# A minibinder against a halobacterial HTH iclR-type domain-containing protein

A helical phenylalanine is the most distinctive residue of this site on the target, an HTH iclR-type domain-containing protein from Halobacteria. Side chains from two helices of a 74-residue minibinder gather around its ring.

Target sequence, possibly a single domain: MSEGSFPVTPGSSEYTTLSFLVARCGRRFSPDEIAAHTDISETKVSNAVAQLVEWRLVQQAAIEFYVDSDQAEEIRQRLRSLDTVVQLFETEPTDDAYAEPGWTDEVPSLSVGQDDRS

Starting binder: RRELKRKLMRVAPRVAEEDPSPYGLEAFLLLARYYFRKAAEEGEEDEEELEELLEEVKEFARKVFEEAMKRAAQ

Target Phe89 initially meets binder Leu4, Lys7, Leu8 and Val11 from helix 1, and Leu31 and Tyr35 from helix 2. All structures and effects come from comparing computed models, not from measurement. Every mutation is in the binder and is judged against the parent sequence, the best design so far, which only an improvement replaces.

## The patch around target Phe89 and Val85

For the design with glutamine in place of Tyr35, predicted binding strength persists. Glutamine still lies against target Phe89, although binder Leu31 loses target Val86, so an aromatic ring seems dispensable here.

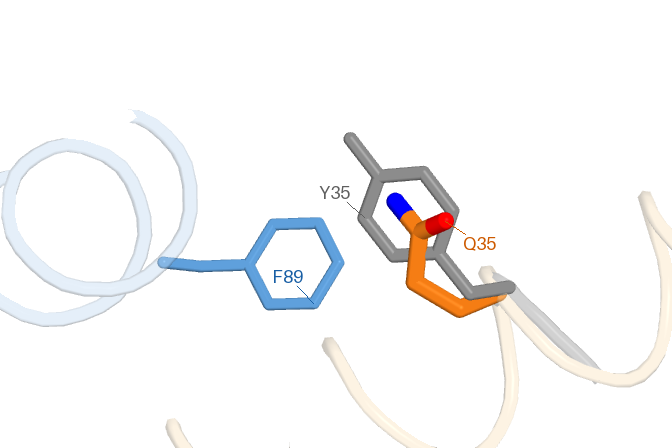
Glutamine in place of Tyr35 beside target Phe89, with the old side chain gray, the new one orange and the target blue. Dashes in these pictures mark polar contacts in a single prediction; a bond that most other predictions lack is treated as absent in the text.

With arginine in place of Lys7, modelled binding stays put. Lysine hydrogen-bonds to the backbone of target Phe89. Arginine's branched tip also bonds to the backbone of target Glu92, without evident benefit.

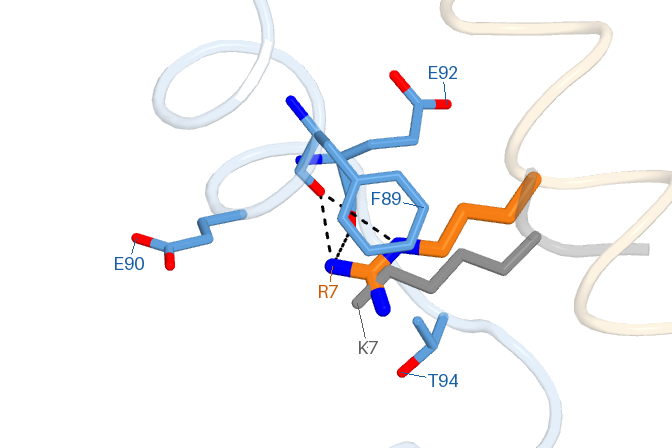
Arginine in place of Lys7, with target Phe89, Glu92 and Thr94.

Tyrosine in place of Leu31 likely leaves complex formation unaffected. The ring keeps leucine's contacts with target Val85, Val86 and Phe89 and reaches Pro10. Losses nearby, including binder Leu30's contact with target Phe6, may offset that gain.

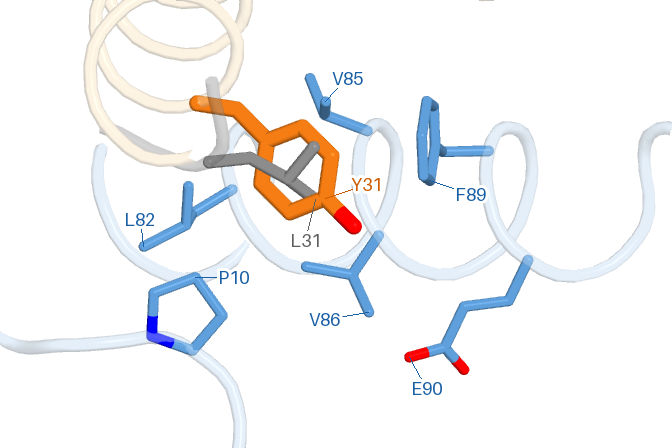
Tyrosine in place of Leu31, among target Pro10, Val85, Val86 and Phe89.

The predicted effect of threonine in place of Glu18 is neutral. Either residue touches target Thr84 from the end of helix 1. The binder shifts its position, but the negative charge appears unnecessary.

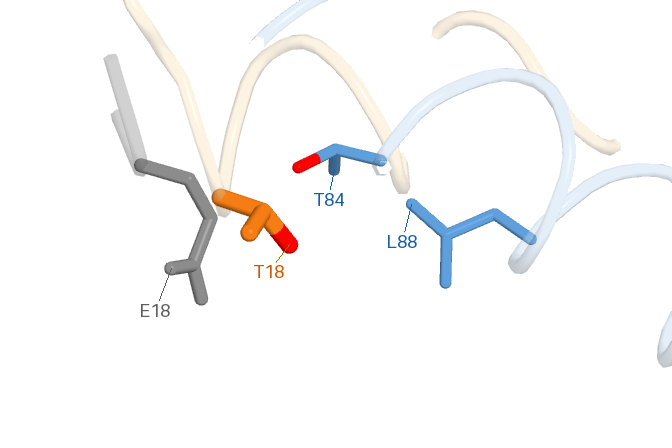
Threonine in place of Glu18, near target Thr84 and Leu88.

Computed binding strength holds with asparagine in place of Tyr35. Even this short amide reaches target Phe89. As with glutamine, binder Lys7 gains a hydrogen bond to the backbone of target Glu92, while the contact with target Val86 lapses.

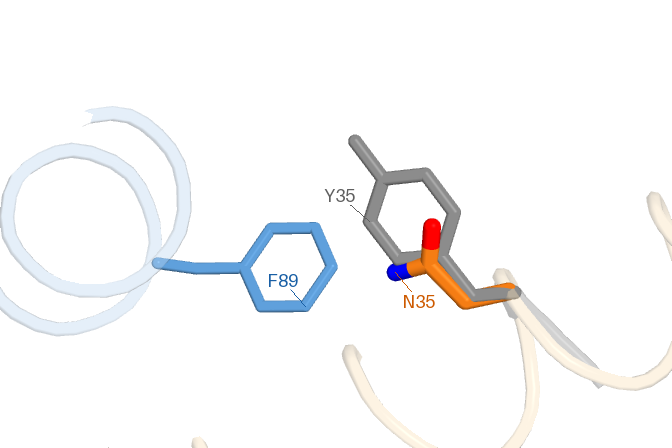
Asparagine in place of Tyr35, beside target Phe89.

With valine in place of Ala27 and tyrosine in place of Phe28, predicted binding goes down sharply. In the parent sequence, Ala27 nestles against target Ser81, Leu82 and Val85, while Phe28 only grazes that valine. The new design cannot be placed reliably. Crowding at position 27 is plausible, but neither mutation is tested alone.

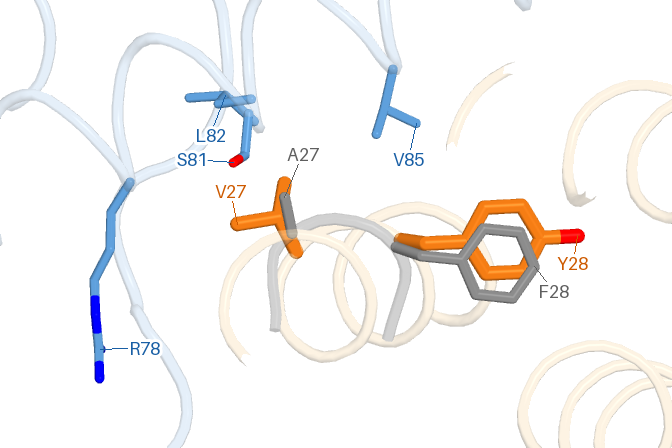
Valine in place of Ala27 and tyrosine in place of Phe28, with target Ser81, Leu82 and Val85.

Arginine in place of Tyr35 is expected to leave complex formation unchanged. It too rests against target Phe89, suggesting that this position accepts a charge.

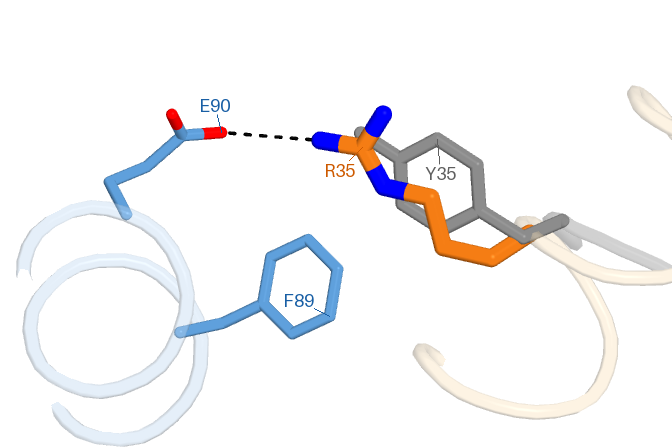
Arginine in place of Tyr35, near target Phe89 and Glu90.

## Helix 3, the charged rim and the central patch

The computed effect of glutamate in place of Leu53 is positive, and the mutation enters the parent sequence. Neither residue makes a lasting target contact from helix 3, so the contacts do not explain the gain.

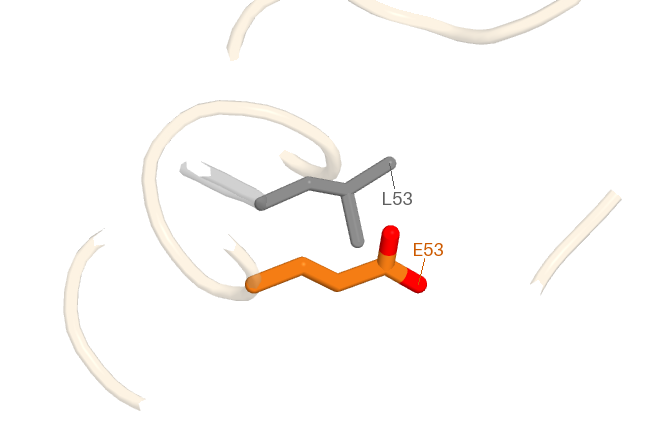
Glutamate in place of Leu53, with no target residue close enough to draw.

For the design with asparagine in place of Arg6, predicted affinity persists. Helix 1 gives up a salt bridge to target Asp95, which perhaps contributes little because water competes for such charges.

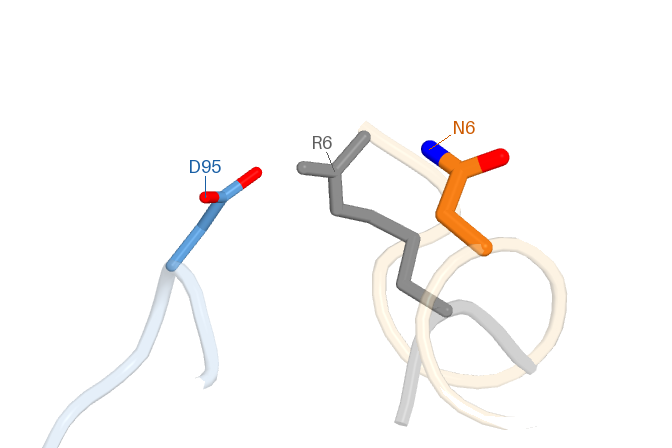
Asparagine in place of Arg6, with target Asp95.

With isoleucine in place of Leu31, modelled binding stays level. The side chain keeps target Val85 and Val86 and trades Phe89 for Pro10 and Leu82, apparently an even exchange of nonpolar surface.

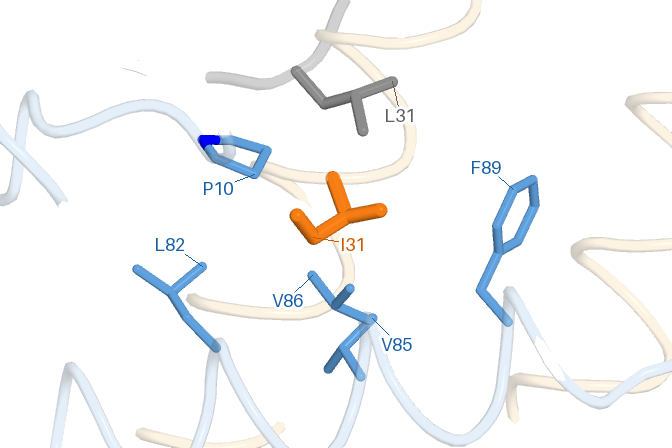
Isoleucine in place of Leu31, among target Pro10, Leu82, Val85, Val86 and Phe89.

Arginine in place of Lys7 together with glutamine in place of Tyr35 is predicted to leave complex formation unaffected. Arginine again adds a hydrogen bond to the backbone of target Glu92, and glutamine retains target Phe89. Pairing these individually neutral mutations reveals no cooperation.

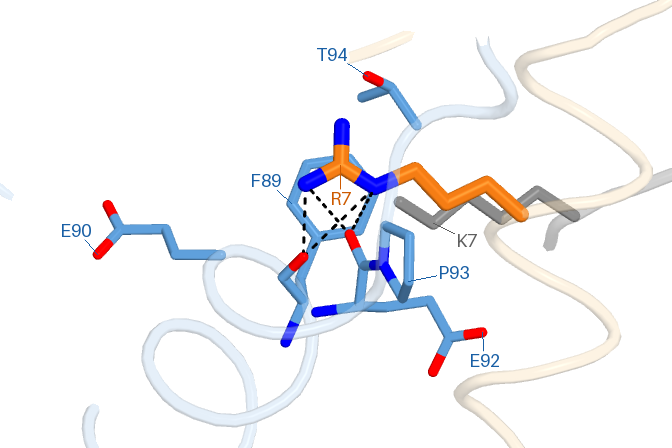
Arginine in place of Lys7, near target Phe89, Glu92, Pro93 and Thr94.

The expected effect of histidine in place of Arg14 is neutral. Arginine's salt bridge to target Glu92 gives way to glancing contact with target Leu88 and Glu92. A new hydrogen bond from binder Glu26 to target Ser5 may compensate.

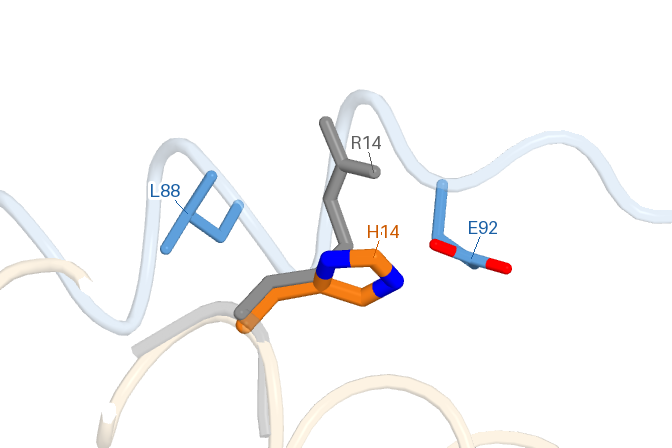
Histidine in place of Arg14, beside target Leu88 and Glu92.

Predicted binding strength is maintained with phenylalanine in place of Tyr35. The binder settles differently, but the ring still meets target Phe89, so the hydroxyl seems to add little.

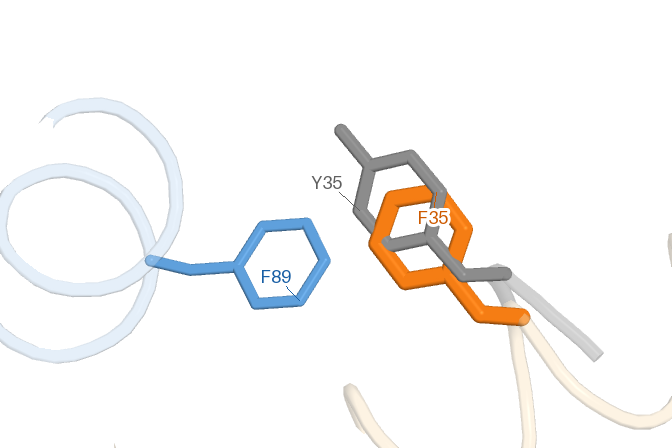
Phenylalanine in place of Tyr35, beside target Phe89.

## The N-terminal segments and the facing helices

With valine in place of Leu30 and threonine in place of Tyr34, predicted binding goes up, and both mutations are carried forward. Valine keeps leucine's contacts with target Gly4 and Leu82 and adds Pro10, while threonine, like tyrosine, touches target Thr9. Binder Glu26 also gains contact with target Phe6. Smaller side chains may let the target's N-terminal loop fit better against helix 2, though the credit cannot be divided.

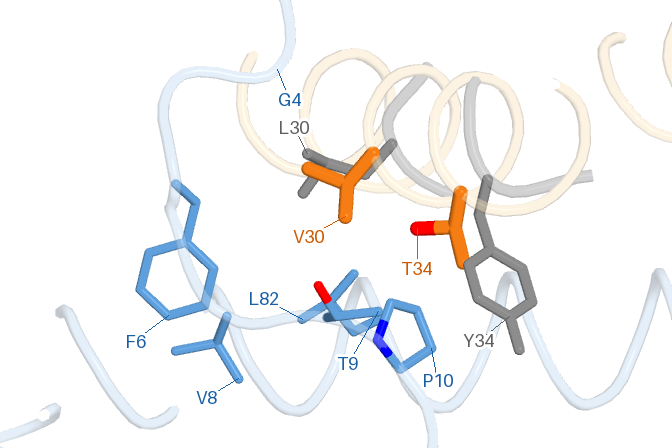
Valine in place of Leu30 and threonine in place of Tyr34, with target Gly4, Phe6, Thr9, Pro10 and Leu82.

Phenylalanine in place of Arg1 is predicted to disfavor complex formation. Neither terminal residue engages the target steadily. Binder Val30 loses target Pro10 and binder Leu31 loses target Val86, so the harm is presumably indirect.

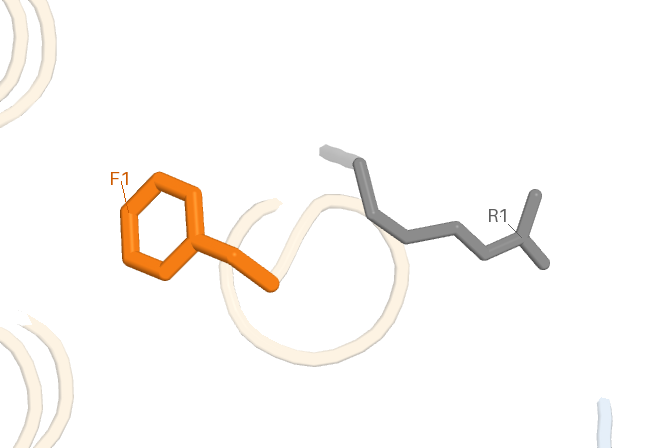
Phenylalanine in place of Arg1, with no target residue nearby.

The modelled effect of lysine in place of Ala27 is strongly negative. Alanine's methyl group fits against target Ser81, Leu82 and Val85, whereas lysine yields no trustworthy arrangement of the complex. As the earlier design containing valine here also suggests, there is probably little room for more.

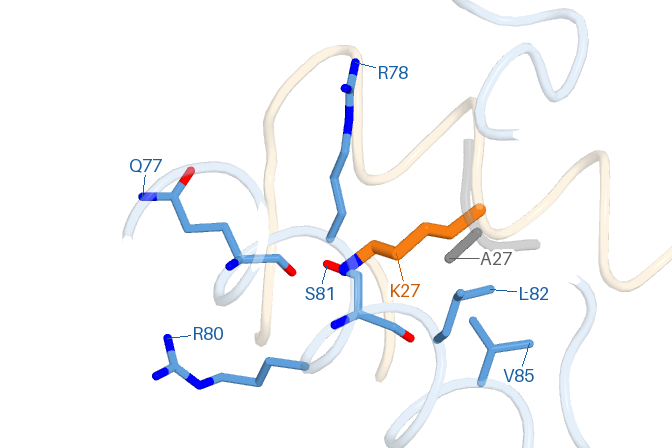
Lysine in place of Ala27, overlaid on the parent complex, with target Ser81, Leu82 and Val85.

For the design with serine in place of Arg1, predicted binding strength grows, and serine joins the parent sequence. Like arginine, it has no stable target contact. Binder Val30 loses target Pro10 just as with phenylalanine, so that loss cannot explain the opposite outcomes. Serine often caps the start of a helix and may stabilize helix 1.

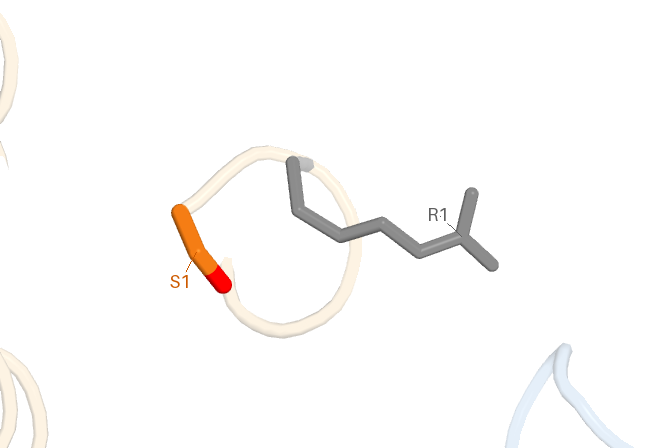
Serine in place of Arg1, with no target residue in range.

With proline in place of Glu26, computed binding drops steeply. Glutamate lies against target Phe6 and forms a salt bridge with target Arg78, whereas proline merely brushes target Gly4 and Arg78. Binder Ala27 and Val30 also lose target Val85 and Phe6, respectively. Besides removing the charge, proline lacks a backbone amide hydrogen and may distort helix 2.

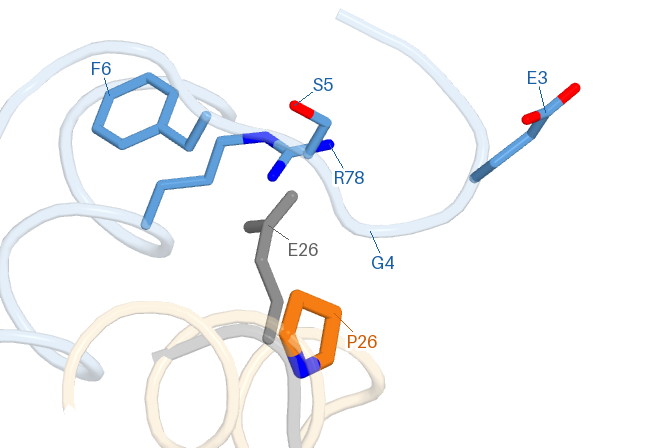
Proline in place of Glu26, with target Gly4, Phe6 and Arg78.

Tryptophan in place of Val11 is expected to strongly disfavor complex formation. It touches target Leu88, Phe89 and Glu92 as valine does, but its neighbors suffer. Binder Leu4 leaves target Phe89, binder Lys7 loses its hydrogen bond to that residue's backbone, and binder Arg6 parts from target Asp95. The bulky indole probably wedges helix 1 away.

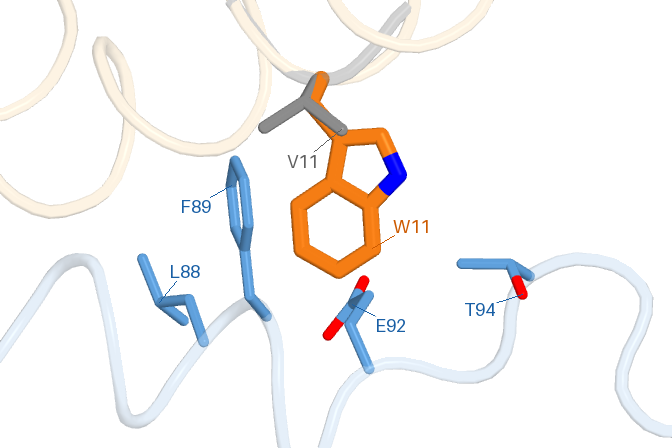
Tryptophan in place of Val11, with target Leu88, Phe89 and Glu92.

## The interface as a whole

The best design carries serine in place of Arg1, valine in place of Leu30, threonine in place of Tyr34 and glutamate in place of Leu53. Its interface is modelled with confidence, and its predicted binding is far better than that of the starting binder.

Final binder: SRELKRKLMRVAPRVAEEDPSPYGLEAFLVLARTYFRKAAEEGEEDEEELEEELEEVKEFARKVFEEAMKRAAQ

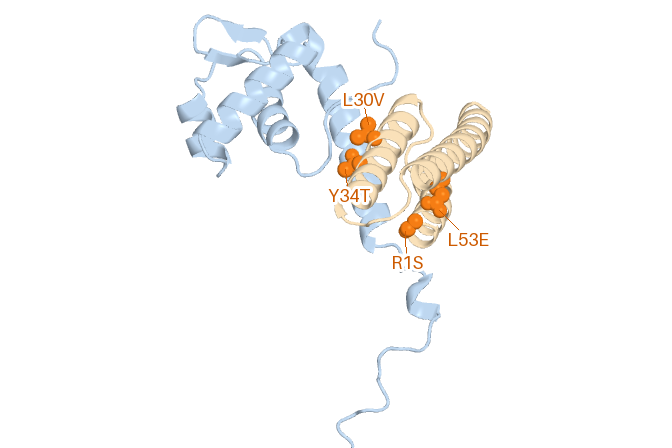
The final complex, with the target pale blue, the binder pale orange and the mutated side chains as orange spheres.

The predictions favor a nonpolar surface, here binder Leu4, Leu8, Val11, Val15 and Leu31, over target Val85, Leu88 and Phe89. They favor compact side chains at binder positions 11 and 27, glutamate at 26 opposite target Arg78, and the Val30 and Thr34 pair beside the target's N-terminal loop. Lysine or arginine at binder position 7 can hydrogen-bond to the target backbone.

Binder position 31 accepts leucine, isoleucine or tyrosine, position 35 takes aromatic, amide or charged side chains, and the charges at 6, 14 and 18 appear individually dispensable. Away from the interface, serine at 1 and glutamate at 53 are preferred. The models argue against bulk at 11 or 27, proline at 26 and phenylalanine at the binder's N-terminus.